Side-chain swaps in a nanobody against a Thiomonas glycosyl transferase

The target was a group 1 glycosyl transferase from Thiomonas, possibly just one domain of it: MPHADADSPLVVHMIDELPRDGAEMLLLDLMRHREPGFRYAVVCIIRGGPLEEEFARIGIPVIIFGRRGKLDVSLVLRLASWLRRNQAAIVHTHLFTADTYGRLGDRRT

The starting nanobody, numbered sequentially along its chain, was: QVQLVETGGGLVQAGGSLRLSCAASGSTFGFLTMGWFRQAPGKEREFVATINVNDGSTYYADSVKGRFTISRDNGKNMVYLQMHSLKPEDTAIYYCAATYIDQALSESEFKYWGQGTQVTVSS

All structures and binding effects here came from computation, not measurement.

After N54->D in CDR2, the binder was predicted to bind tighter. The asparagine had hydrogen-bonded to target R85 and the backbone of target R78. The aspartate lay against target W82 and R85, formed a salt bridge with R85 and hydrogen-bonded to target N86. Pairing a negative charge with that arginine probably helped. The pose also shifted: binder F29 left target L10, A41 and P61, while binder F31 settled onto target P61, I63 and W82. This became the best design so far.

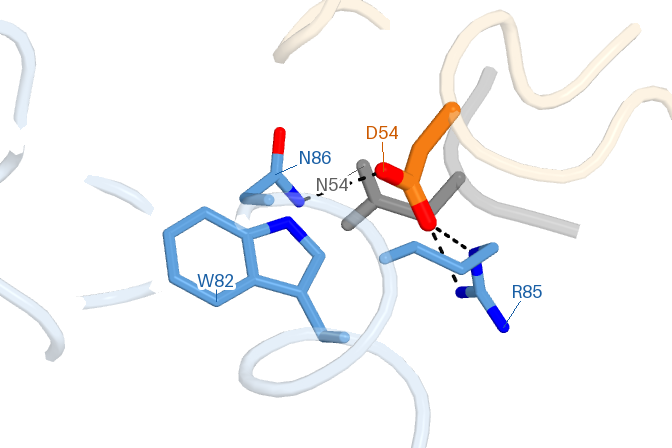
N54->D near target W82, R85 and N86, with the old binder laid onto the new pose, the old side chain gray, the new one orange and target residues blue. The close-ups each come from a single predicted structure, whose polar contacts are dashed; the discussion ignores those that don't recur across predictions.

The binder bearing Y100->H in CDR3 engaged the target less tightly in the prediction than the best design so far. The tyrosine had covered target P61, V62 and I63. Histidine kept only I63 and the backbone hydrogen bond to target I64, so the smaller, more polar ring seemed a poorer cover for this hydrophobic stretch. The pose moved too, and binder F31 lost its hold on target P61, I63 and W82.

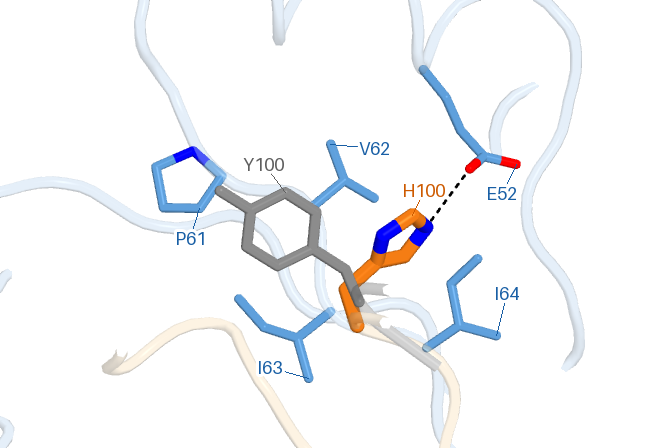
Y100->H with target E52, P61, V62, I63 and I64.

For the D54->T variant, predicted affinity fell. Threonine gave up the aspartate's contacts with target W82, R85 and N86 and only grazed target F65, R78 and S81. In the shifted pose, binder D55 also lost its salt bridge to target R85. A short, neutral side chain apparently could not hold CDR2 against that arginine.

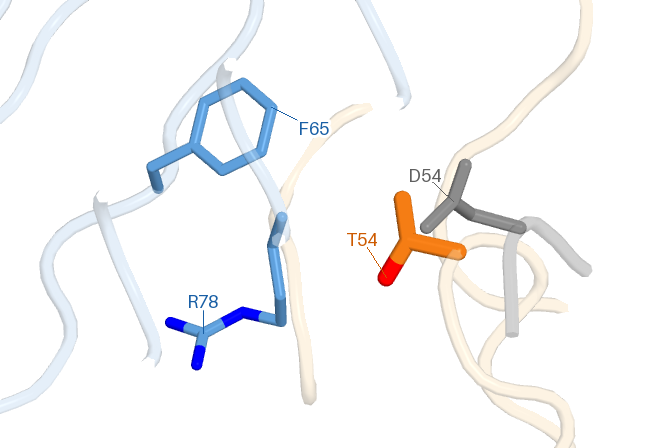
D54->T near target F65 and R78, with the old binder laid onto the new pose.

On this prediction, F31->H in CDR1 made binding much weaker. The phenylalanine had rested on target P61, I63 and W82, a largely nonpolar patch. The histidine variant could not be placed reliably on the target, so there were no new contacts to read, but a polar ring plausibly suited that patch poorly.

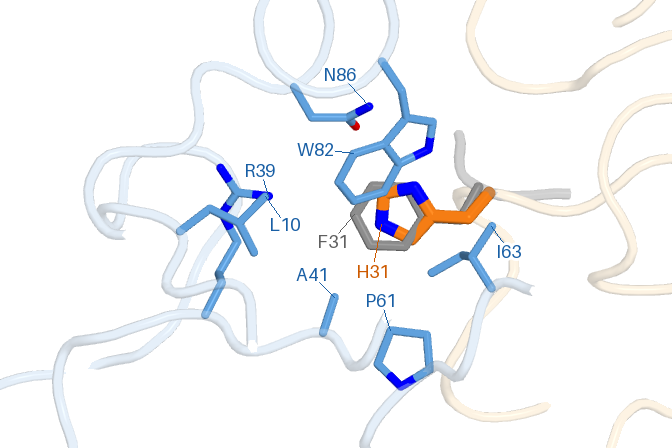
F31->H amid target residues including P61, I63 and W82.

Modelled engagement of the target by the F31->G variant waned sharply. Glycine left no side chain to meet target P61, I63 and W82, and probably made the loop floppier too. Again, no dependable binding arrangement emerged.

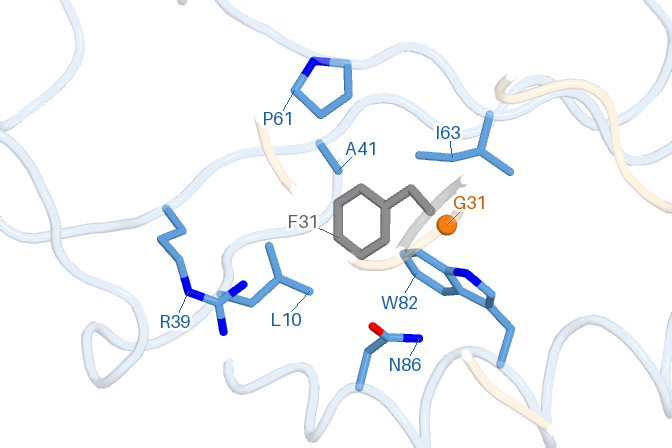
F31->G amid target residues including P61, I63 and W82.

After F31->R, the binder was expected to bind far more loosely. Arginine offered bulk, but traded the flat, nonpolar ring that had met target P61, I63 and W82 for a flexible, charged chain. Burying that charge would be costly, though with the pose uncertain this remained an inference.

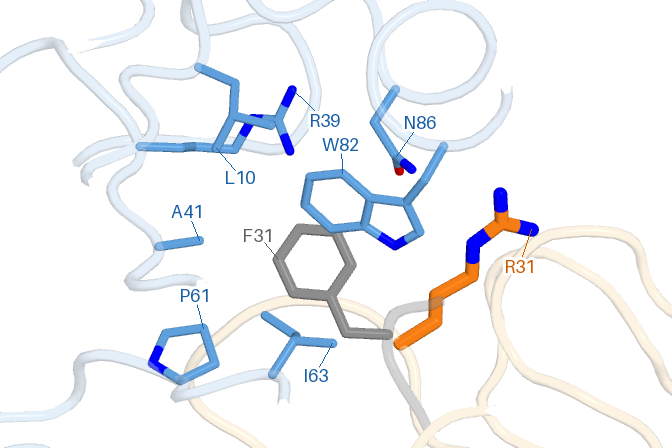
F31->R laid onto the earlier design's pose, near target P61, I63 and W82.

The binder bearing D54->Q was predicted to engage the target less tightly than the best design so far. Glutamine still touched target W82 and hydrogen-bonded to W82, R85 and N86, but could not form the salt bridge to R85. With asparagine and threonine also trailing aspartate, the negative charge looked more valuable here than hydrogen bonding alone.

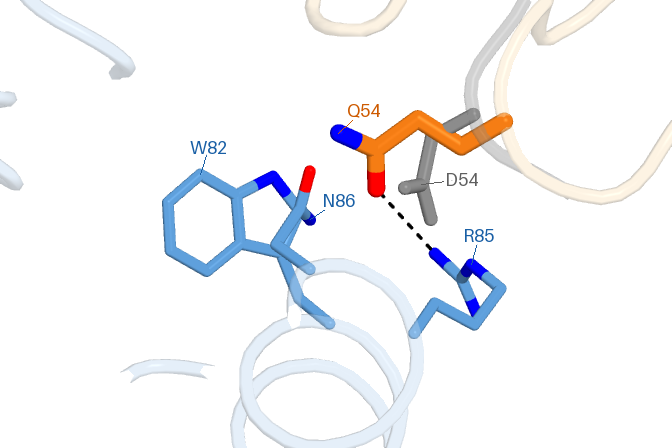
D54->Q with target W82, R85 and N86.

For the I101->K variant in CDR3, computed affinity dropped. Lysine lay against target I64 just as isoleucine had, but binder E109 lost its salt bridge to target R67. The added positive charge may have competed for the glutamate or repelled the arginine.

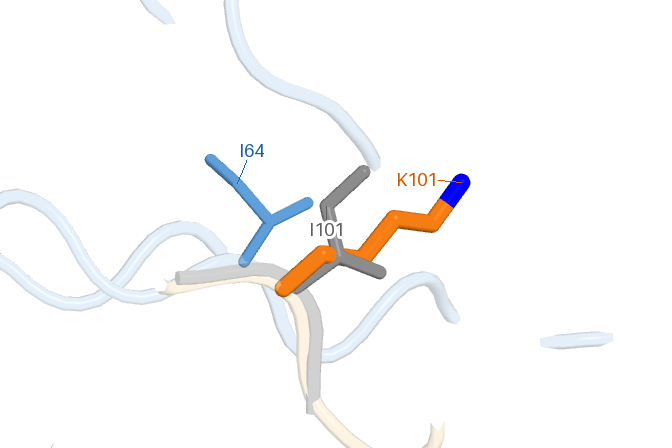
I101->K with target I64.

By the same modelling, E109->L in CDR3 made binding much weaker. The glutamate had paired with target R67, which leucine could not do, and the variant found no trustworthy position on the target. That suggested the charge pair helped hold the binder at this stage, although a change in loop shape could also have contributed.

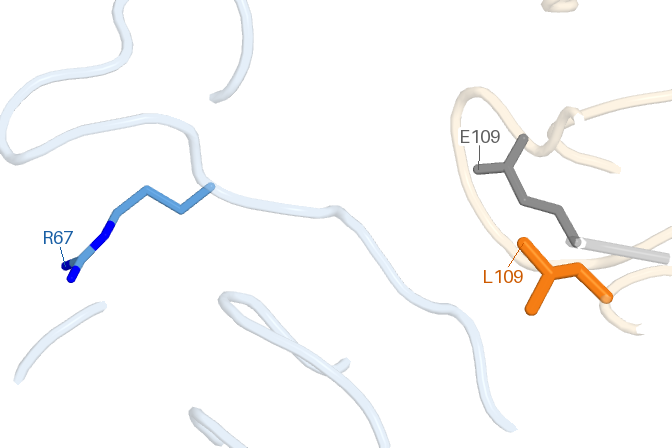
E109->L with target R67.

Predicted engagement by the F31->L variant waned steeply. Yet leucine touched the same target residues as phenylalanine, P61, I63 and W82, so the contacts did not explain the drop. Since histidine, glycine and arginine had also fared badly, this pose perhaps needed the particular shape of a large, nonpolar ring.

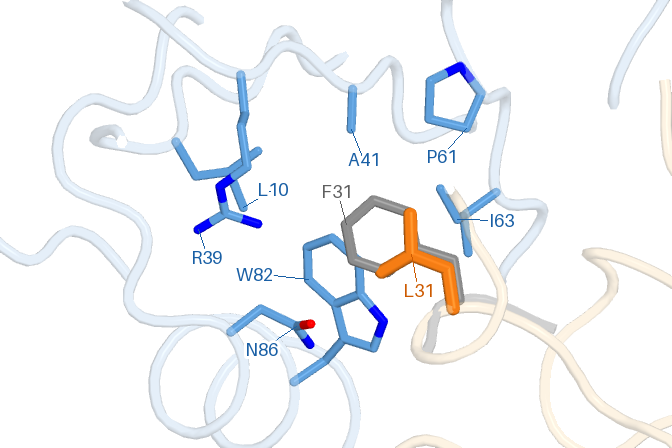
F31->L amid target residues including P61, I63 and W82.

After L32->P in CDR1, the binder was predicted to bind tighter. The leucine had no consistent contact in the best design so far, whereas proline sat against target I63. The pose shifted, with binder T28 now touching target R39 and hydrogen-bonding to it through the backbone, and binder F29 reaching target A41. Proline restricts the backbone and may have set the loop in a better-fitting shape. Notably, binder F31 left target P61, I63 and W82, so those contacts were dispensable in the new arrangement. The swap was kept alongside N54->D.

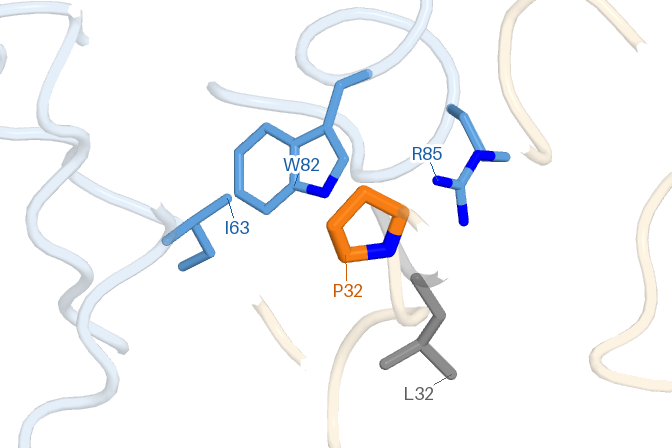
L32->P near target I63, W82 and R85, with the old binder laid onto the new pose.

The binder bearing V53->Y in CDR2 engaged the target less tightly in the model than the best design so far. Valine had leaned on target R85, and tyrosine kept that contact while adding target W82. The contacts gave no reason for the loss, though the larger ring may have been awkward to fit against the helix.

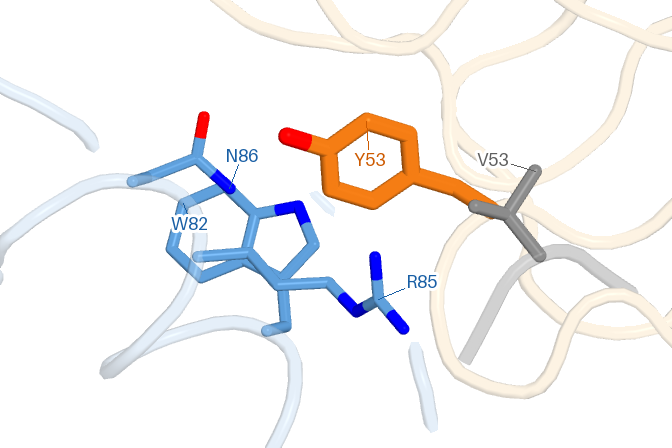
V53->Y with target W82, R85 and N86.

For D54->T, now made with P32 in place, predicted affinity fell steeply. In this pose the aspartate had nestled against target R78, S81 and W82, hydrogen-bonding to S81 and the W82 backbone while keeping its salt bridge to R85. Threonine still touched R78 and W82 and made a backbone hydrogen bond to S81, but the salt bridge was gone. Binder V53 also came off target R85, and binder Q103 lost its hydrogen bond to target R78. The aspartate appeared to support a network reaching into CDR3.

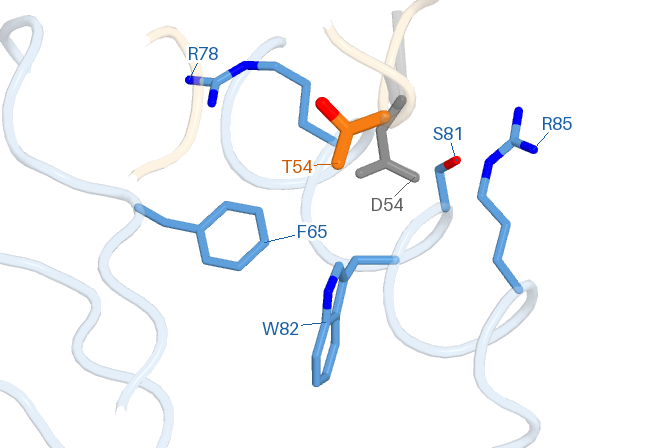
D54->T with target F65, R78, S81, W82 and R85.

On this prediction, D102->E in CDR3 left binding about the same. Glutamate preserved the backbone hydrogen bond to target I64, the contacts with target F65 and R78, and the salt bridge to R78. Binder Q103 lost touch with target R78, and binder G30 lost its backbone hydrogen bond to target W82, at little apparent cost. Either acid seemed to serve, and the aspartate stayed.

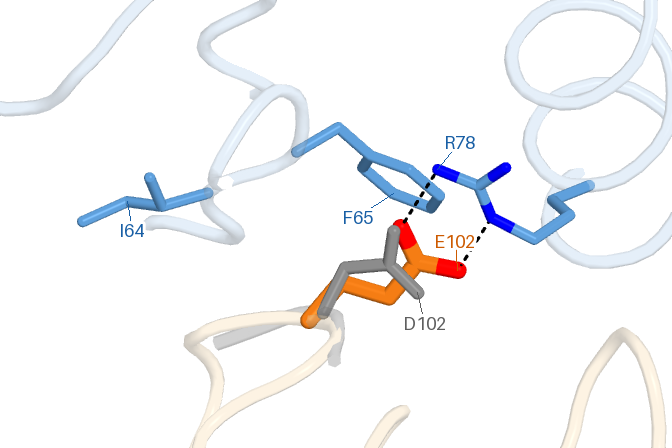
D102->E with target I64, F65 and R78.

Modelled engagement by the F29->L variant in CDR1 intensified. Phenylalanine had touched target A41, P61, I63, W82 and N86. Leucine kept P61, W82 and N86, gave up A41 and I63, and reached target L10, while binder P32 gained contact with target W82. The smaller hydrophobic side chain may have let the loop seat more snugly. This swap was carried forward too.

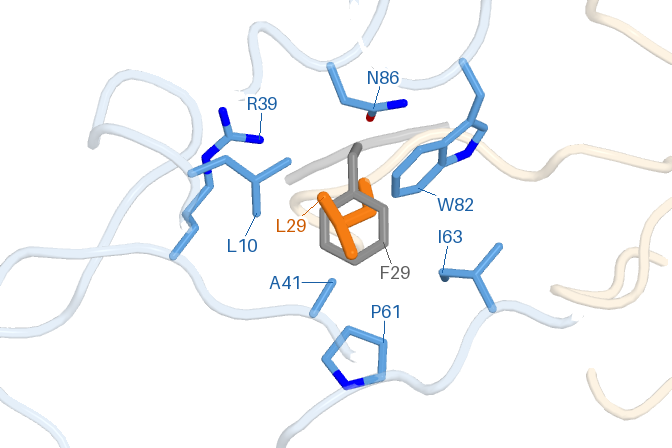
F29->L amid target residues including L10, A41, P61, I63, W82 and N86.

After Y100->H, now made with L29 and P32 in place, the binder was expected to bind far more loosely. Histidine kept target I63 and the backbone hydrogen bond to target I64, but again lost the tyrosine's contact with target P61. Binder P32 also came off target W82, and binder D55 lost its salt bridge to target R78. In both backgrounds, tyrosine's longer reach seemed to help steady the rest of the interface.

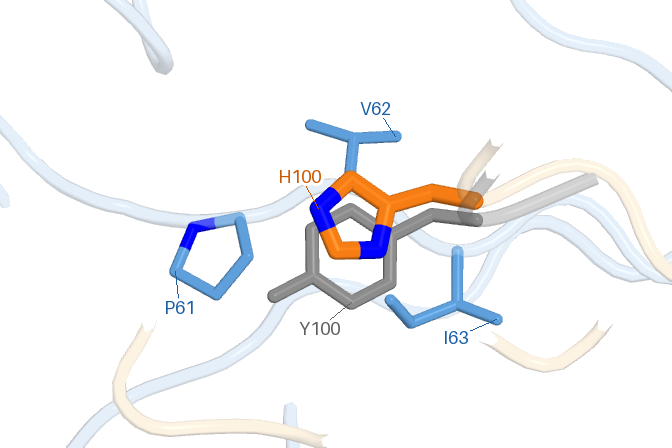
Y100->H with target P61, V62 and I63.

The best design overall carried F29->L + L32->P + N54->D. It was predicted to bind far better than the start, with moderate confidence in the modelled interface.

Its sequence was: QVQLVETGGGLVQAGGSLRLSCAASGSTLGFPTMGWFRQAPGKEREFVATINVDDGSTYYADSVKGRFTISRDNGKNMVYLQMHSLKPEDTAIYYCAATYIDQALSESEFKYWGQGTQVTVSS

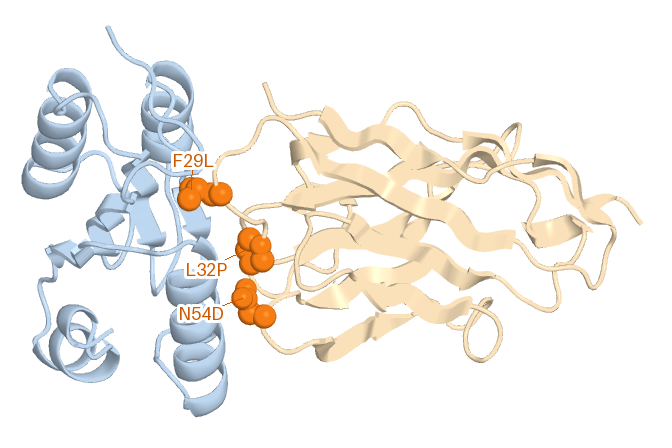
The whole final complex, with the target pale blue, the binder pale orange and the side chains that differ from the start as orange spheres.

Overall, the predictions favored a binder that covered the target's nonpolar surface around L10, P61, I63 and W82 and met its nearby arginines with acids. The nonpolar surface suited leucine at binder 29, proline at 32 and tyrosine at 100, with the backbones of binder 100 and 102 hydrogen-bonding to target I64. Target R85 called for aspartate at binder 54, while target R78 paired with binder D55 and either acid at 102. Phenylalanine at binder 31 and glutamate at 109 were strongly favored in the earlier pose, but neither was retested after it shifted, and the final model showed only a backbone hydrogen bond for F31 and no contact for E109. The swaps to avoid, on these predictions, were neutral residues at binder 54, histidine at 100, lysine at 101 and a bulky ring at 53.